# Interface edits in a minibinder against a DUF3775 protein

The target is a DUF3775 domain-containing protein from Hyphomicrobiales, and the sequence may represent one domain of it. Its site is a largely helical surface of nonpolar side chains bordered by mostly acidic ones.

Target sequence: MLQDHDDDPVREELGSLISELSVDEQIDLVALTWLGRDDGRAADWDDVREQATYAHNRHTADYLCGNPLLDDHLEAGLDAIGLSCSG

Starting 90-residue minibinder: MDKKEEIKEEMLEGLLEMFKMFKDIRREVKENLPDEDPEEVRRIIEIFRIALIIILIIILRIAKELDKDEDEREEREERFRRYRKIRKKL

The predicted pose of the binder on its target:
Amino acid sequence: MLQDHDDDPVREELGSLISELSVDEQIDLVALTWLGRDDGRAADWDDVREQATYAHNRHTADYLCGNPLLDDHLEAGLDAIGLSCSG
Amino acid sequence: MDKKEEIKEEMLEGLLEMFKMFKDIRREVKENLPDEDPEEVRRIIEIFRIALIIILIIILRIAKELDKDEDEREEREERFRRYRKIRKKL
């Protein structure tokens, strides 16, 4: 049997997936997460993305994976910019 | 709209519907599974959570490709519009 104990291979795969995205994509993910977390609107996008650009570093994937509400925040962020995930 | 843009828009619509369906399934699992094995339920919920995040990442990638394609199409149409104006003056 391959490892199925306290290691969580699905969670590790998510971290690897995010790390393999381009820097631009990682910045977009962080910006969307912040937009959704802070109940931002589409008009806020350029400012929030600029902030995410300045905050980007080698720990972005760990930061995103460590957020237990990542899925909720991303959904809300996408909805705010016009992708009706909740509709 | 060209064929590539149409396919990507159809994919985006399909991914958004899949996201909604997986979210509904996750909610049904949370509400309707017995608590006889709470650790197994938590593992199932985490798997759905991670799947939803992956779907959202794919949605984001496709939406960005659509924005790029639309900008390129609008630039081509603007060039043709300008060309037509110039030719009428000659």

In the starting model, the binder's second helix lays I50, I53, I54, L56, I57 and L60 against the nonpolar surface. Binder R61 and K64 meet target D24, E25 and D28 at one edge, while binder K23, R26 and R49 meet target D71 and E75 at another. All structures and outcomes are computed, and none is confirmed by experiment. Edited positions always belong to the binder.

## 1. K to N at position 64

Once K to N at position 64 is introduced, the predicted interaction weakens. K64 forms salt bridges with target D24 and D28, and the candidate cannot be placed reliably. A shorter, neutral asparagine probably cannot replace that charge pairing.

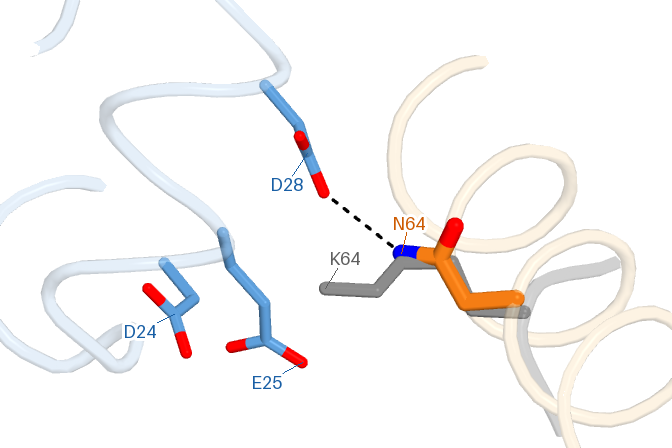
K to N at position 64, with the old side chain gray, the new one orange, and target D24, E25 and D28 blue. Dashes in these pictures mark polar contacts in a single prediction; the description keeps to bonds found in a majority of the models.

## 2. L to F at position 56

With L to F at position 56 in place, predicted engagement is far worse than for the starting design. L56 rests against target L74, E75 and L78. The candidate has no dependable pose, but the larger ring may crowd this space.

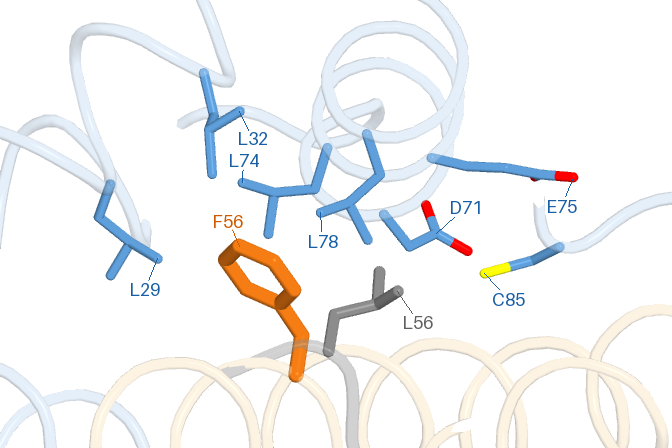
L to F at position 56, near target L74, E75 and L78.

## 3. Positions 20, 46, 57 and 64

The verdict on K to H at position 20, E to D at 46, I to A at 57 and K to Q at 64 is sharply reduced predicted binding. Beforehand, K20 touches target C85 and G87, E46 grazes the target, I57 meets target L21 and L29, and K64 pairs with the acidic edge. The new placement is uncertain. Lost packing and charge are plausible causes, though no edit is isolated.

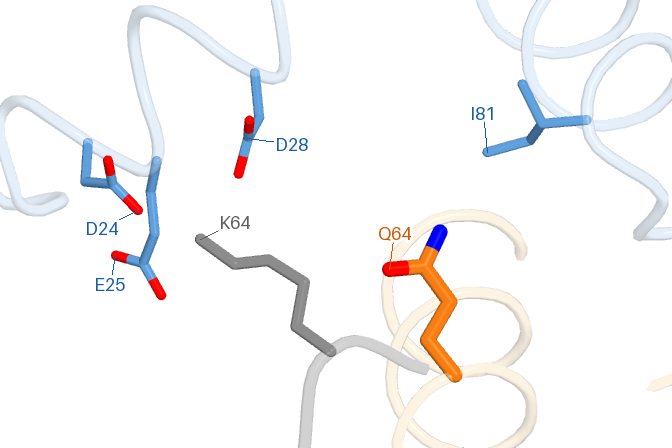
K to Q at position 64, overlaid on the earlier pose near target D24, E25 and D28.

## 4. Positions 16, 49, 53 and 60

Carrying L to M at position 16, R to K at 49, I to R at 53 and L to W at 60, the binder forms a far weaker predicted interaction. Originally, L16 contacts target C85, R49 pairs with target D71, I53 meets target L14 and L70, and L60 meets target L32. No reliable complex emerges. Arginine on the nonpolar surface or tryptophan's bulk could be responsible.

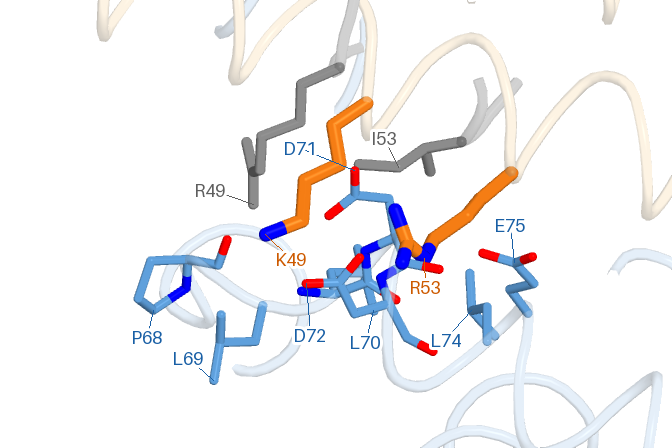
I to R at position 53 and R to K at 49, overlaid on the earlier pose near target P68, L70 and D71.

## 5. Positions 49, 50, 53 and 58

Once R to S at position 49, I to S at 50, I to G at 53 and I to L at 58 are introduced, the modelled interaction weakens greatly. R49, I50 and I53 together cover target V10, R11, L14, P68 and D71, whereas I58 has no consistent partner. The candidate's pose is unresolved, and shrinking these neighbors together may remove too much packing. The starting design remains the best design so far.

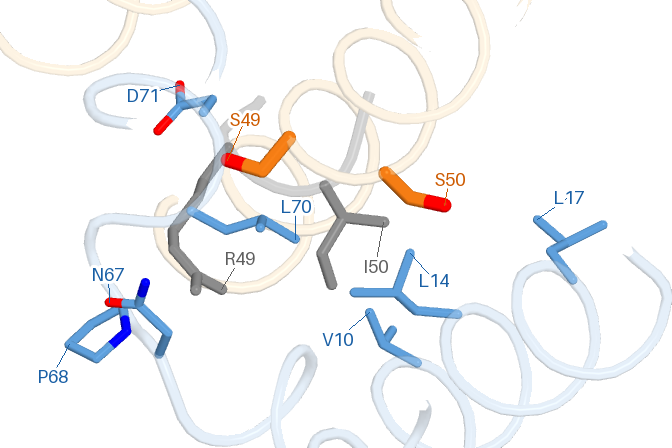
R to S at position 49 and I to S at 50, near target V10, L14, P68 and D71.

## 6. I to D at position 50

With I to D at position 50 in place, the target is predicted to be engaged better. Isoleucine lies against target V10, R11 and L14. Aspartate still touches target V10 and adds a salt bridge to target R11, which apparently outweighs its proximity to acidic target D8. Binder I54 also gains contact with target L14, and binder I57 with target L17 and I18. The edit is carried forward.

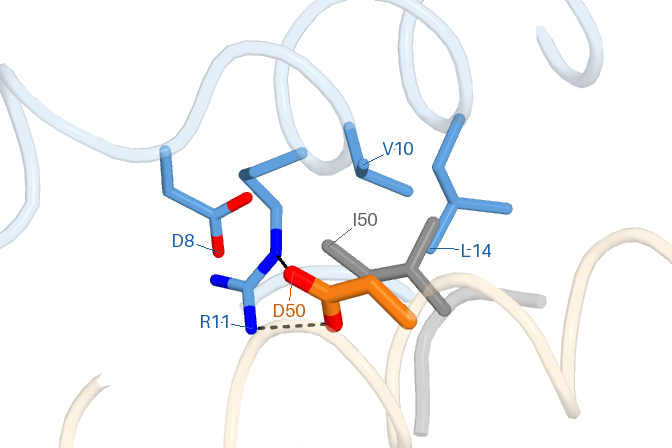
I to D at position 50, near target D8, V10, R11 and L14.

## 7. Positions 52 and 56

The verdict on L to R at position 52 and L to A at 56 is improved predicted binding. L52 has no lasting target contact, whereas R52 forms salt bridges with target D71, D72 and E75. A56 retains only target L74 among leucine's partners, and the binder's first helix gains contacts around target L83 to C85. Charge pairing is a likely contributor, although neither edit is tested alone. Both are kept.

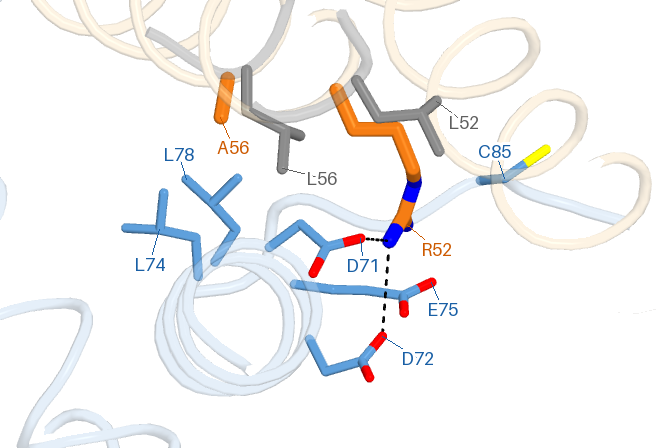
L to A at position 56 and L to R at 52, near target D71, D72, L74 and E75.

## 8. L to I at position 60

Carrying L to I at position 60, the binder forms a stronger predicted interaction than the best design so far. Both side chains touch target L32, so local contacts do not explain the gain. Elsewhere, binder E46 gains a salt bridge to target R11 and binder I54 loses target L17. The edit is retained.

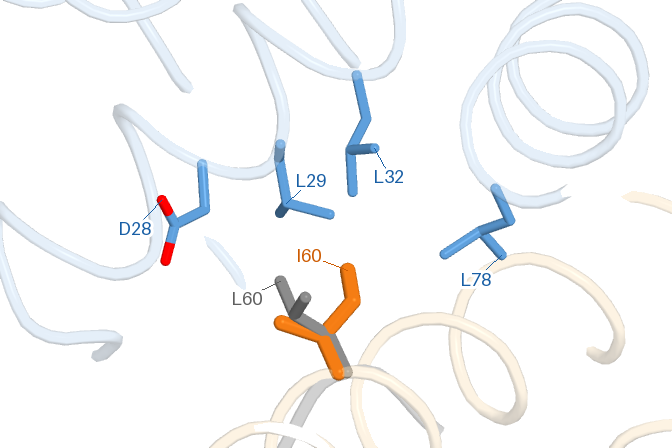
L to I at position 60, near target D28, L29, L32 and L78.

## 9. R to N at position 49

Once R to N at position 49 is introduced, the predicted interaction persists essentially unaltered. Asparagine still touches target D71 but gives up target P68 and a hydrogen bond to the backbone of target N67. Binder E46 also loses its salt bridge. Relief of repulsion from target R11 may offset these losses. The edit is not adopted.

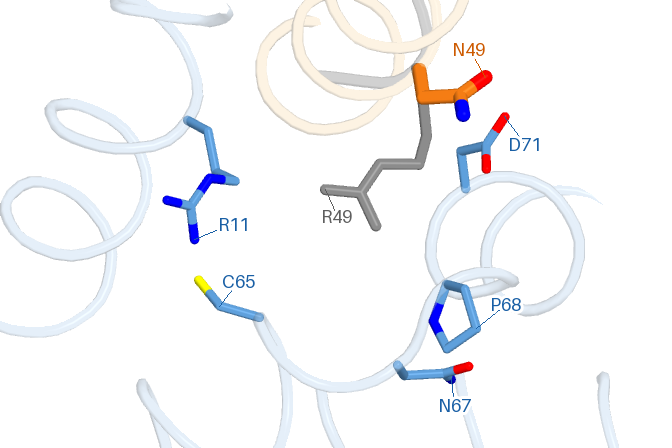
R to N at position 49, near target R11, N67, P68 and D71.

## 10. Positions 12, 17, 49 and 52

With L to M at position 12, E to S at 17, R to V at 49 and R to K at 52 in place, predicted engagement is far worse than for the best design so far. Position 12 loses a marginal contact with target L83, position 17 loses target C85, and V49 keeps only target D71. K52 preserves arginine's salt bridges. These changes do not clearly explain so large a decline, and the candidate is dropped.

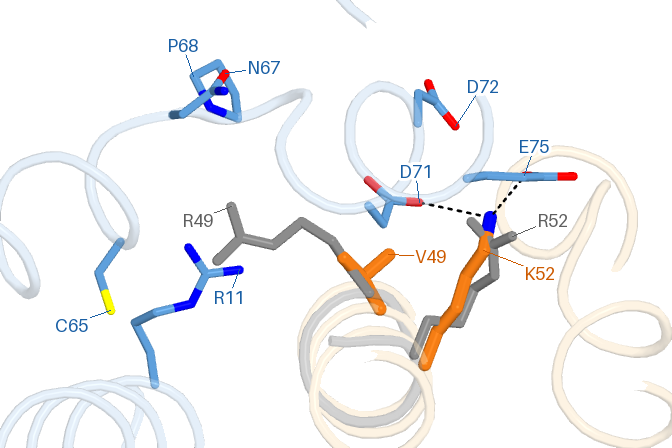
R to V at position 49 and R to K at 52, near target P68, D71, D72 and E75.

## 11. I to G at position 53

The verdict on I to G at position 53 is roughly unchanged predicted binding. Isoleucine sits against target L14, L70 and D71, while glycine only brushes target L14 and L74. New contacts from binder I47 to target V10, and from binder I54 to target E13 and L14, may compensate. The best design so far keeps I53.

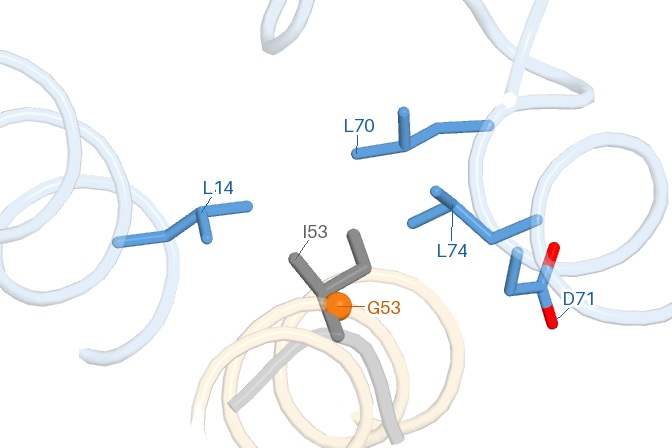
I to G at position 53, near target L14, L70, D71 and L74.

## 12. Positions 19, 26, 53 and 60

Carrying F to L at position 19, R to K at 26, I to G at 53 and I to F at 60, the binder forms a stronger predicted interaction. L19 still touches target E75, K26 keeps target D71 but loses target D72, and G53 makes little contact. Where I60 meets only target L32, F60 also reaches target D28, L78 and I81. This broader packing plausibly helps, but its contribution is not isolated. All four edits are carried forward.

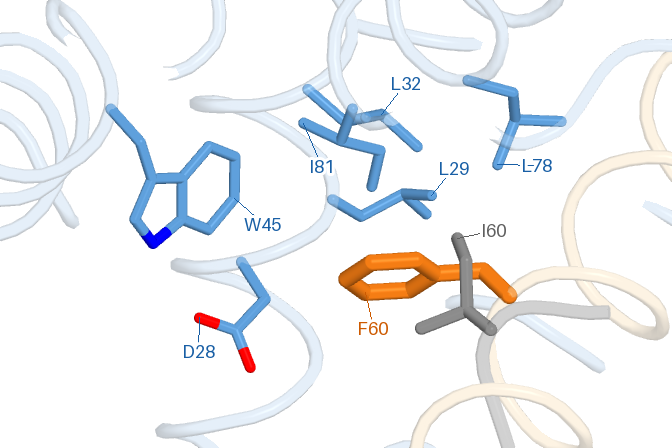
I to F at position 60, near target D28, L32, L78 and I81.

## 13. K to I at position 23

Once K to I at position 23 is introduced, the predicted interaction weakens severely. K23 forms a salt bridge with target E75, and the candidate has no trustworthy placement. A nonpolar side chain presumably suits this acidic edge poorly, and lysine stays.

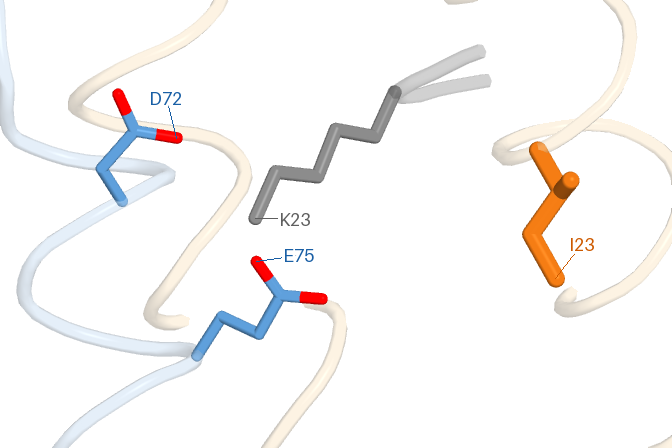
K to I at position 23, overlaid on the earlier pose near target D72 and E75.

## 14. K to A at position 20

With K to A at position 20 in place, the target is predicted to be engaged about as well as by the best design so far. K20 by now only skims target C85, and alanine has no consistent partner, so little appears to be lost. The edit is not kept.

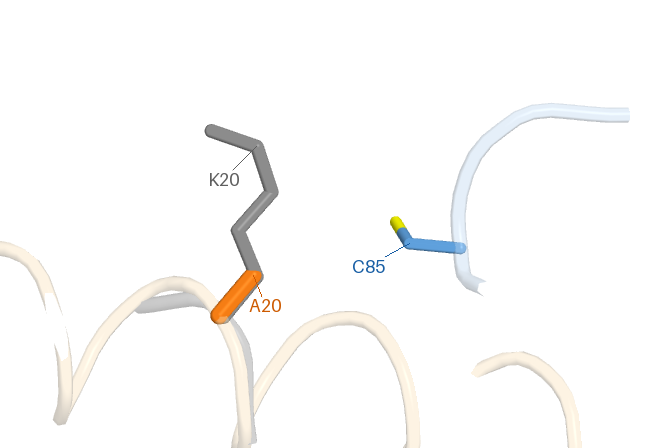
K to A at position 20, near target C85.

## 15. R to N at position 49

The verdict on R to N at position 49, in the updated design, is essentially unchanged predicted binding. Asparagine keeps target D71 but loses target P68 and backbone hydrogen bonds to target C65 and N67. Removing a positive charge near target R11 may again balance this. Arginine stays.

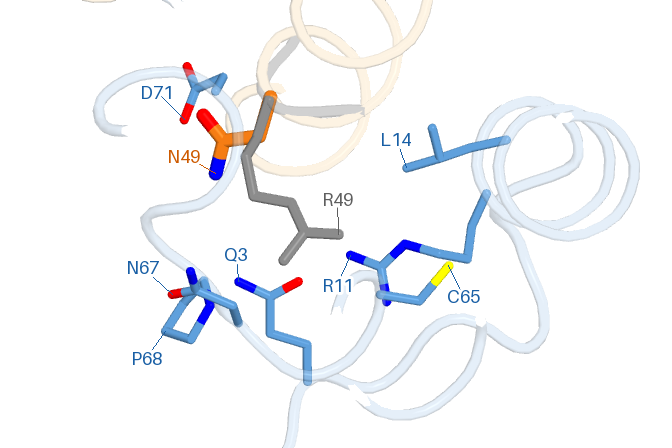
R to N at position 49, near target R11, C65, N67, P68 and D71.

## 16. Positions 12, 46, 60 and 63

Carrying L to W at position 12, E to Y at 46, F to N at 60 and A to E at 63, the binder forms a far weaker predicted interaction. Beforehand, L12 grazes target L83, E46 touches target D4, and F60 and A63 cover target L32, L78, I81 and L83. The new arrangement is uncertain. Polar side chains on that nonpolar patch are a likely but unisolated cause, and the edits are discarded.

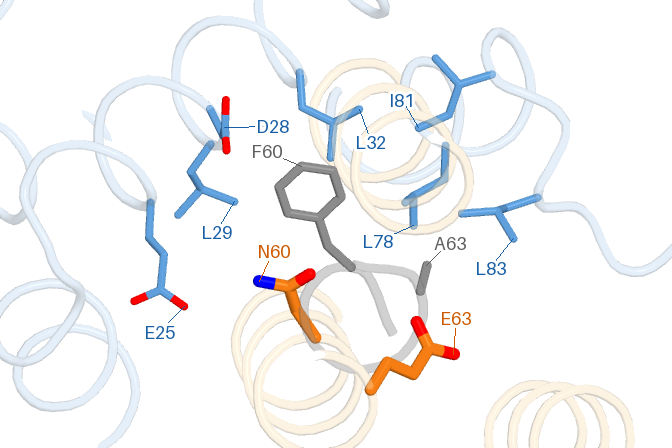
F to N at position 60 and A to E at 63, overlaid on the earlier pose near target L32, L78, I81 and L83.

## 17. E to V at position 72

Once E to V at position 72 is introduced, the predicted interaction stays about the same. Neither side chain makes sustained contact with the target, which probably explains the indifference. The edit is not adopted.

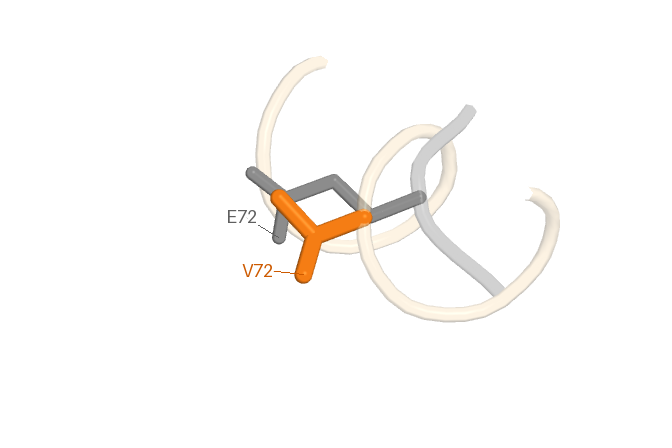
E to V at position 72, with no target residue close enough to draw.

## The overall best design

Candidate 12 is the overall best, with a confidently modelled interface and far better predicted binding than the start. Its retained edits give it L19, K26, D50, R52, G53, A56 and F60.

Final sequence: MDKKEEIKEEMLEGLLEMLKMFKDIKREVKENLPDEDPEEVRRIIEIFRDARGIIAIIIFRIAKELDKDEDEREEREERFRRYRKIRKKL

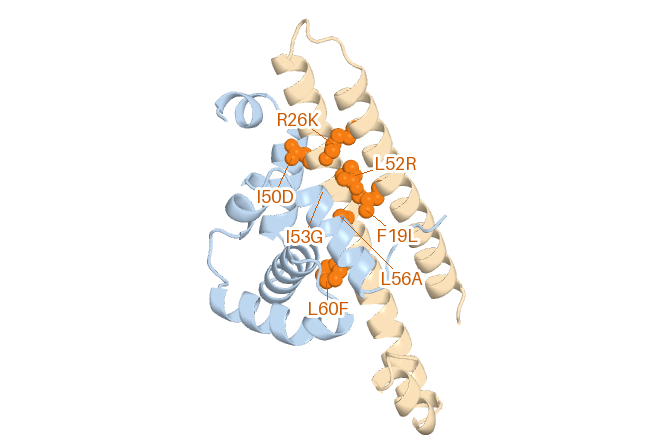
The final complex, with the target pale blue, the binder pale orange, and side chains that differ from the start as orange spheres.

## What the target wants from a binder

The predictions favor a nonpolar helical face with complementary charges around it. Binder I54 and I57 cover target L14, L17, I18 and L29, while binder L16, I59, F60 and A63 cover target L32, L78, I81 and L83. Position 60 favors isoleucine over leucine, and phenylalanine does well alongside other edits. Position 56 accommodates alanine, at least together with binder R52.

Around this face, the predictions favor positive side chains at positions 23, 26 and 52, facing target D71, D72 and E75, and lysine at 64, facing target D28. Binder R61 pairs with target E25 but is untested. Position 50 favors aspartate over isoleucine beside target R11. Binder positions 20, 49, 53 and 72 tolerate the single edits tried.

The predictions argue against replacing the lysine at 23 or 64 with a neutral residue, and against an aromatic ring at 56. Less certainly, because the edits come in groups, they disfavor arginine at 53, polar side chains at 60 and 63, and shrinking several neighboring interface residues at once.